User: How does a binder grip a helical surface where oily methionines and leucine lie among acidic side chains? My target is the chemotaxis protein CheZ from Hyphomicrobiales, and I have an 81-residue minibinder.

Target: MDMYCDKIGIGDLSPELLTHANINPSTGLATDYLNHFNEVVMLLEMLPDIPDCAEDVLAWEPADYITHFSASKFSEKELAIRAYGAVEERLRNALEKCIAEIDQEVISLQKMLGSAEVTGELLQIVQDKAVTVIRPLLSQAGSIIHGHLPDETISTEESTQADVDALFS

Starting binder: SRLRNKLLRIGASGKVKDPKLRQLIAGLLVILIGRELQDGPEEIKRREQIVKDIVDNQPEVYDSPEKFQKVIDALLDLANQ

A model of the two together, with the target as the first chain:
């Protein structure tokens, strides 16, 4: 029966079923998705020691959440995909924006590796960016999966303005 | 896959002396081998903890060549299933 809207925490998306499937029971998001990105970050970090992995970095491609689980052999992948459709819109949008930033950073490094002589100095630059730029973005993506939205500055400013308006009404 | 087999060969060589490099090889192997298995939630949770420990630079398991070799041997056994 496909007439009902799925909601995180209800029915087939109960907290018990989600937790059993290694899906966050509050958000409906699974950290397994981040392993697609951990793969390329670990490759980037080992490049100075194992330069042969440059070809593996170049072979890496972006994948969205549904594509990642659809291609997986995880026994609960259908639940992961179904839960994704029920994730709160703000969380899903924040995750997708963060992932797009990671994609852009990885693509930028792939262009550097593909268009220049691969030297020890280039590989050190690539490793440094993986550690200082991409790992923090991955940490942010993990925080979103656990239910934390990243844009607190705008929230604080809007709250302050509303408080001022309330005083004059 | 070719990347998995490359990393298994490097890990099994006994030539990886840097503990950080050992952590990276093990973590990436866990990810790559896990994709080839039809795993349930408990196996995925265990592997995600290993990856998280590596990302946080916490696992003492890889500080010793002997402990690293045990991890590589276990990963080789999984890869042959």
């Amino acid at each position: 029966m496909d007439m009902y809207c799925d909601k995180i925490g209800i029915g087939d998306l109960s907290p018990e079923l989600l937790t059993h499937a290694n899906i966050n029971p509050s958000t409906g998001l699974a950290t397994d998705y981040l392993n697609h990105f951990n793969e390329v970050v670990m490759l980037l970090e080992m490049l100075p020691d194992i330069p042969d992995c440059a070809e593996d970095v170049l072979a890496w491609e972006p994948a969205d959440y549904i594509t990642h689980f659809s291609a997986s052999k995880f026994s609960e992948k259908e639940l992961a995909i179904r839960a994704y459709g029920a994730v709160e819109e703000r969380l899903r949008n924040a995750l997708e924006k963060c992932i797009a930033e990671i994609d852009q950073e990885v693509i930028s490094l792939q262009k550097m590796l593909g268009s220049a002589e691969v030297t020890g100095e280039l590989l050190q630059i690539v490793q440094d960016k993986a550690v200082t730029v991409i790992r923090p973005l991955l940490s942010q993506a993990g925080s979103i999966i656990h239910g934390h939205l990243p844009d607190e500055t705008i929230s604080t400013e809007e709250s302050t303005q509303a408080d001022v308006d309330a005083l004059f009404s | 896959s070719r990347l998995r087999n490359k990393l298994l060969r490097i890990g099994a060589s006994g030539k990886v002396k840097d503990p950080k490099l050992r952590q990276l090889i093990a973590g990436l192997l866990v990810i790559l081998i896990g994709r080839e298995l039809q795993d349930g939630p408990e196996e995925i949770k265990r592997r995600e903890q290993i990856v998280k420990d590596i990302v946080d630079n916490q696992p003492e398991v890889y500080d010793s060549p002997e402990k690293f070799q045990k991890v590589i041997d276990a990963l080789l056994d999984l890869a042959n299933q």

Advisor: It has to cover the nonpolar groups without burying unpaired charges. All structures and binding effects here are computed, not measured. Residues belong to the binder unless marked as the target's, and each variant is compared with the working design, the best so far.

User: Suppose I introduce Leu3Phe and Leu21Phe. What happens to binding?

Advisor: Predicted binding decreases sharply. Leu3 originally rests against target Leu43 and Asp56, and Leu21 against target Met46, Asp49 and Ile50. The variant cannot be placed reliably, so crowding by the rings is only a guess.

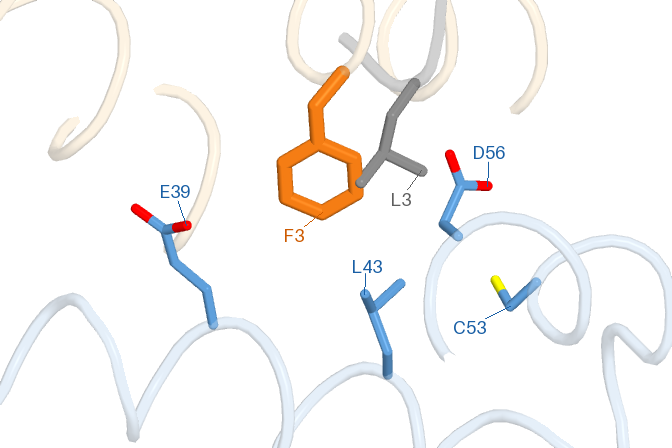
Leu3Phe near target Glu39, Leu43, Cys53 and Asp56, with the old side chain gray, the new one orange and target residues blue. In every panel, a dashed line is a polar contact in that particular model; the text counts only contacts that most of the models share.

User: Is Leu3Phe with Lys45Arg worth synthesizing for tighter binding?

Advisor: Probably not; predicted binding looks unchanged, so the working design stays. Phe3 keeps leucine's partners. Arg45 adds hydrogen bonds to the backbone of target Thr19 and His20, while Lys6 loses its links to target Asp52 and Glu55. Since Phe3 seems tolerated, Leu21Phe is the likelier culprit in the previous variant.

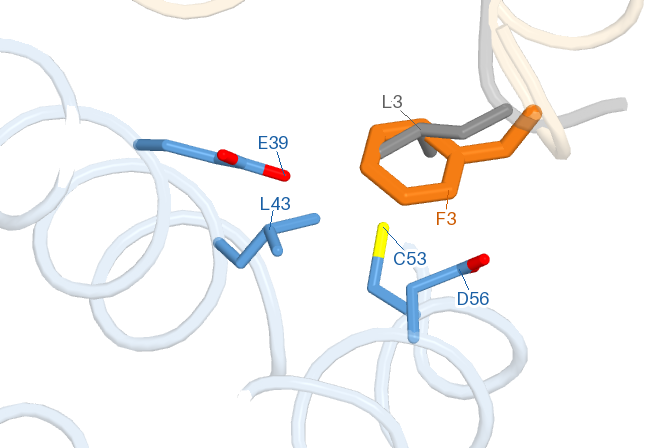
Leu3Phe beside target Glu39, Leu43, Cys53 and Asp56.

User: Does Leu3Phe with Leu7Phe leave binding unchanged?

Advisor: No, modelled binding goes down. In helix 1, Leu7 only grazes target Met46, whereas Phe7 presses against it and target Glu39, Met42 and Leu43. The binder shifts, and Lys6 again loses two polar links. The extra packing may not repay that displacement.

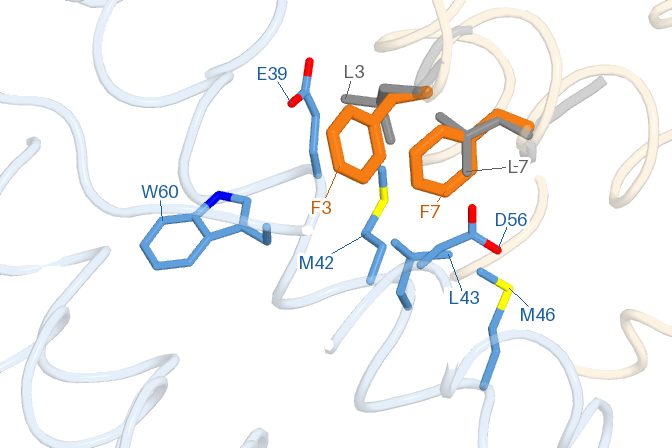
Leu3Phe and Leu7Phe near target Leu43, Met46 and Trp60, with the old binder laid onto the new pose.

User: True or false: Leu32Asn, Glu36Gln and Pro41Val would cost some binding.

Advisor: True, some predicted binding is lost. Gln36 lacks the backbone hydrogen bond Glu36 makes to target Lys73. Val41 keeps proline's contacts with target His20, Ala21 and Phe74 but loses target Glu76. Position 32 skims target Glu39 either way. No single mutation can be blamed.

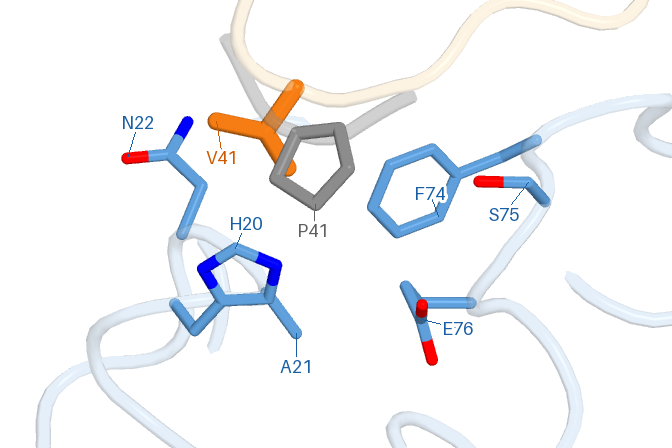
Pro41Val near target His20, Ala21, Phe74 and Glu76.

User: Rate Lys20Gly, Leu24Phe and Pro41Glu together as positive, negative or null for affinity.

Advisor: Strongly negative, by prediction. Leu24 normally lies against target Met42, Glu45 and Met46, but this variant has no trustworthy pose to explain the loss. A bulky ring there, a helix-loosening glycine or another acid could each contribute.

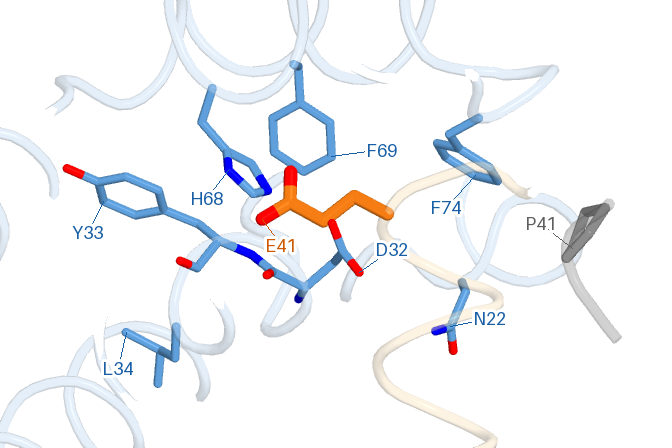
Pro41Glu near target Asn22, Asp32 and Phe74, with the variant laid onto the earlier design's pose.

User: True or false: Gly40Ala with Val55Phe would boost affinity.

Advisor: True, computed affinity goes up. Val55 in helix 3 has no lasting partner, but Phe55 reaches target Phe168, plausibly burying more nonpolar surface. Ala40, in a loop, merely brushes target Ser75, though its share cannot be separated. Both mutations enter the working design.

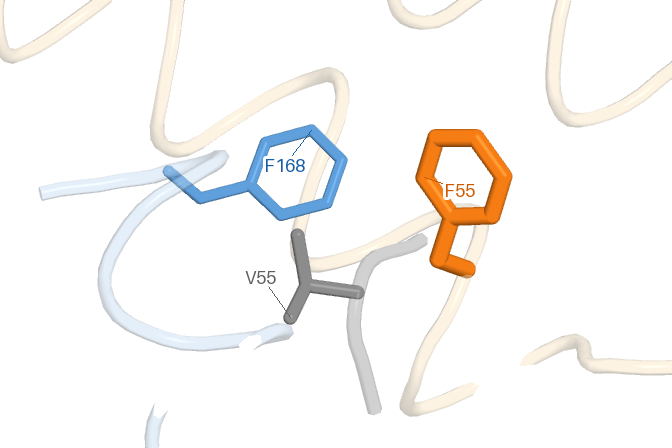
Val55Phe beside target Phe168, with the old binder laid onto the new pose.

User: What happens if I introduce Leu21Phe and Arg35Phe?

Advisor: Expected binding falls steeply, and no dependable pose emerges. Phenylalanine cannot replace the salt bridge from Arg35 to target Glu39, and a ring may again fit poorly where Leu21 meets target Met46 and Ile50.

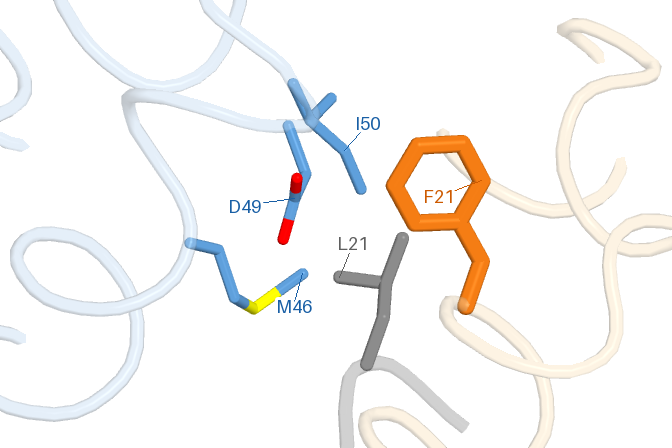
Leu21Phe beside target Met46, Asp49 and Ile50.

User: Is the Ala40His, Lys52Ala and Phe55Ile variant worth making?

Advisor: Yes, likely worth it; predicted binding improves. Ile55 still meets target Phe168, while His40 and Ala52 make no steady contact. The binder shifts, bringing Val30 onto target Phe168 and letting Gln38 touch target Phe74 and hydrogen-bond to its backbone. That new seating may explain the gain. All three mutations join the working design.

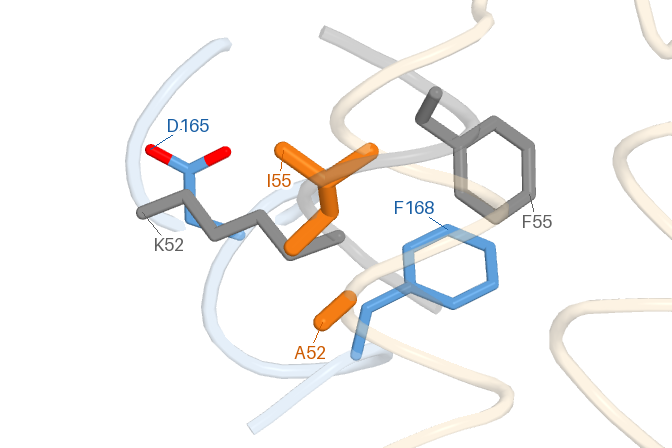
Phe55Ile and Lys52Ala near target Asp165 and Phe168.

User: Do Leu24Ile, Gln38Arg and Ile55Val leave binding unchanged?

Advisor: No, modelled binding drops a long way. Ile24 keeps leucine's partners, and Arg38 trades the backbone hydrogen bond for a salt bridge with target Asp32. But the pose moves, Val55 and Val30 miss target Phe168, and Leu28 leaves target Met46. The lost packing probably outweighs the new charge pair.

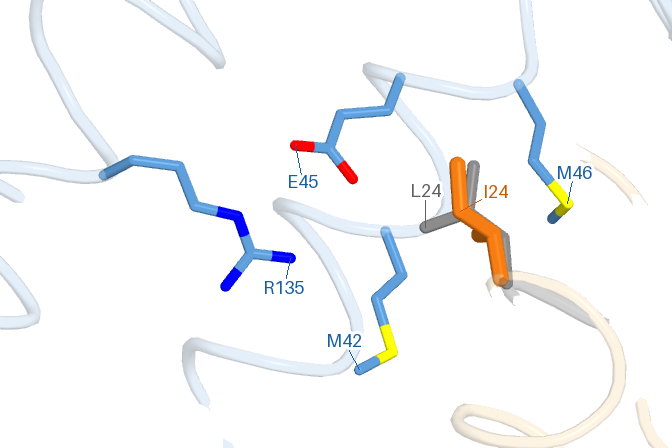
Leu24Ile near target Met42, Glu45, Met46 and Arg135.

User: True or false: Arg22Lys with Ile55Val would cost binding.

Advisor: True, much of the predicted binding is lost. Position 22 has no stable contact before or after. Valine, one carbon smaller than isoleucine, fails to reach target Phe168, and Val30 loses that ring too. This suggests reach matters at 55, although Arg22Lys may contribute.

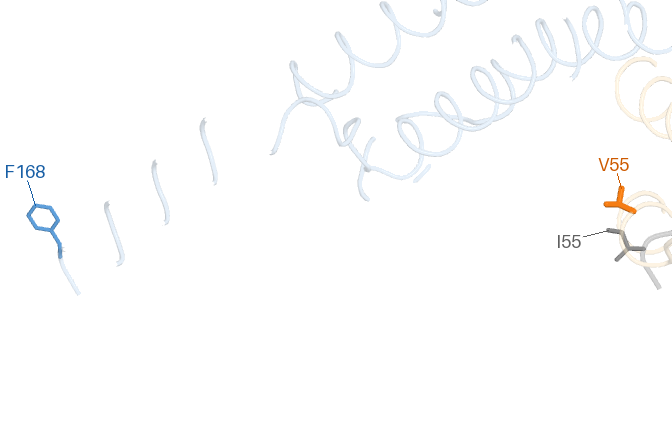
Ile55Val beside target Phe168.

User: How would you rate Arg35His, Gln38Trp and Val51Phe for affinity?

Advisor: Very negative, the predictions say. His35 loses the salt bridge to target Glu39, Trp38 only skims the target loop that Gln38 holds, and Phe51 gives up valine's contact with target Phe168. The binder shifts, perhaps to accommodate the larger rings.

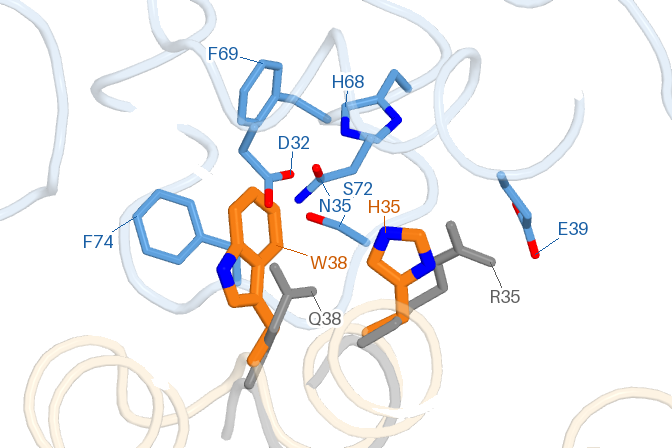
Gln38Trp and Arg35His near target Asp32, Glu39 and Phe74.

User: True or false: Arg22Lys with Ala52Lys would raise affinity.

Advisor: False; computed affinity falls sharply. Neither position holds the target before or after, though Gln38 loses its hydrogen bond to target Phe74. The contacts do not explain so large a drop.

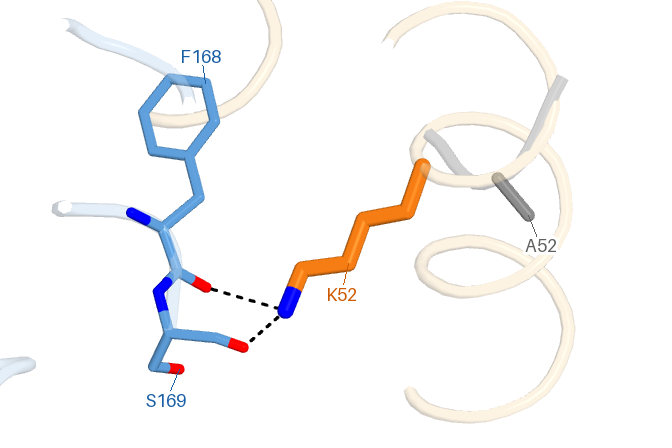
Ala52Lys near target Phe168 and Ser169.

User: Suppose I introduce Leu21Glu, Leu24Tyr and Arg47Ala. What happens?

Advisor: Predicted binding decreases greatly. Glu21 abandons target Met46 and Ile50 and puts a negative charge beside target Asp49. Tyr24 loses target Met42, Leu28 loses target Met46, and Ala47 gives up only glancing contacts. Repulsion and poorer nonpolar coverage are plausible causes.

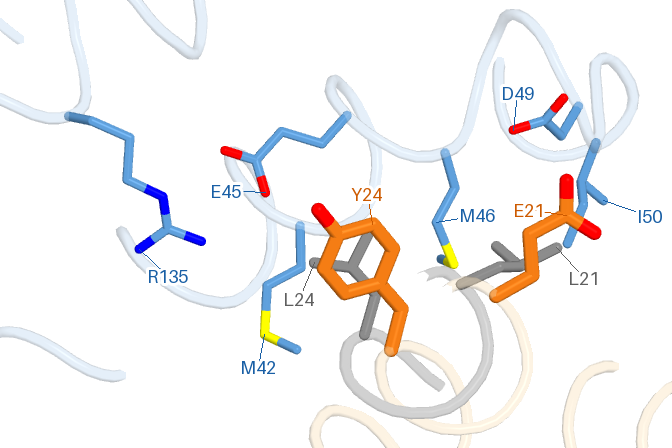
Leu24Tyr and Leu21Glu near target Met42, Met46, Asp49 and Ile50.

User: Is a variant with Lys6Thr, Gln23Ala and Leu24Met worth synthesizing?

Advisor: No, it is expected to bind far worse. Short, neutral Thr6 loses lysine's salt bridges with target Glu55 and Asp56 and its hydrogen bond to target Asp52. Met24 misses target Met42, Leu28 leaves target Met46, and Ala23 sheds faint contacts. A new bridge from Arg2 to target Asp56 apparently cannot compensate.

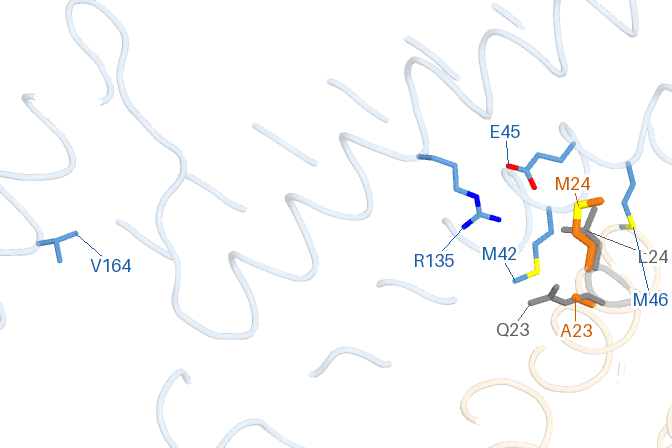
Leu24Met and Gln23Ala near target Met42, Met46 and Val164.

User: Does Ile31Leu with Arg46Glu leave binding unchanged?

Advisor: No, predicted binding goes down. Leu31 keeps target Asn35 but swaps target Leu167 for the polar target residues Asn38 and Glu39, perhaps a poorer match. Val30 loses target Phe168 and Gln38 its hydrogen bond. Position 46 stays out of contact, though its charge reversal could matter near an acidic surface.

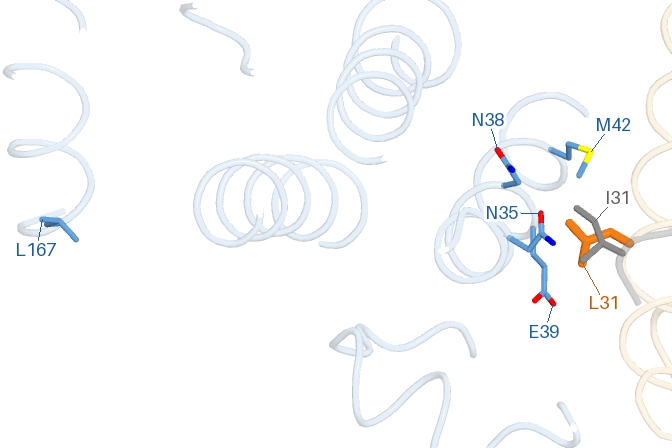
Ile31Leu near target Asn35, Asn38, Glu39 and Leu167.

User: True or false: Gly27Ala, Asp39Gly and Tyr62Phe would weaken binding.

Advisor: True, and the modelled loss is large. Ala27 presses on target Met42, Gly39 trades target Lys73 for backbone hydrogen bonds with target Ser75, and Phe62 loses a light touch on target Phe168. The shifted binder gains loop contacts but parts Leu28 from target Met46, Val30 from target Phe168 and Gln38 from its hydrogen bond, seemingly a poor exchange.

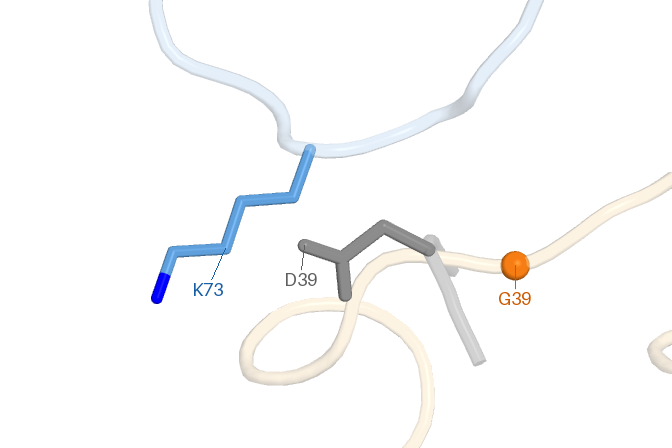
Asp39Gly beside target Lys73.

User: Rate Arg35Leu with Ile54Val: positive, negative or null?

Advisor: Negative, most likely, for predicted affinity. Leu35 cannot pair with the charge of target Glu39 as arginine does. The smaller Val54 loses target Phe168, as does Val30. Either mutation could be responsible.

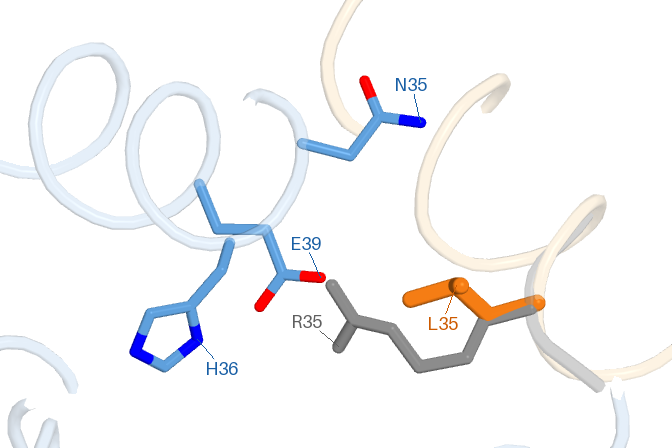
Arg35Leu near target Asn35, His36 and Glu39.

User: Which design ranks highest, and what does this target want?

Advisor: The working design carrying Gly40His, Lys52Ala and Val55Ile relative to the start ranks highest, with far better predicted binding than the starting binder.

Its sequence: SRLRNKLLRIGASGKVKDPKLRQLIAGLLVILIGRELQDHPEEIKRREQIVADIIDNQPEVYDSPEKFQKVIDALLDLANQ

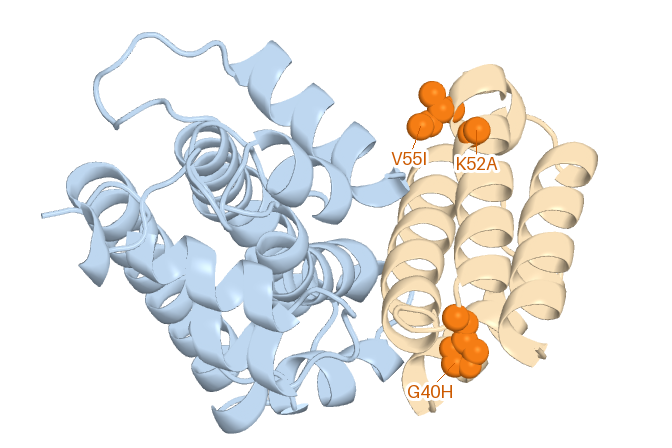
The whole final complex, with the target pale blue, the binder pale orange and side chains that differ from the start as orange spheres.

The predictions favor aliphatic side chains over two nonpolar patches. Leu21, Leu24 and Leu28, helped by Leu3, Leu7 and Ile10, cover target Met42, Leu43, Met46 and Ile50. Val30, Val51, Ile54 and Ile55 gather around target Phe168, with Ile31 on target Leu167.

Around these patches, they favor long positive side chains facing acids, with Lys6 at target Glu55 and Asp56 and Arg35 at target Glu39, plus Gln38 hydrogen-bonding to the backbone of target Phe74.

They disfavor variants with a ring or acid at 21, a replacement for Leu24, valine at 54 or 55, or no positive charge at 6 or 35. Because the mutations come in groups, these individual preferences remain inferences. In these models, new contacts seldom pay when existing packing or salt bridges are given up for them.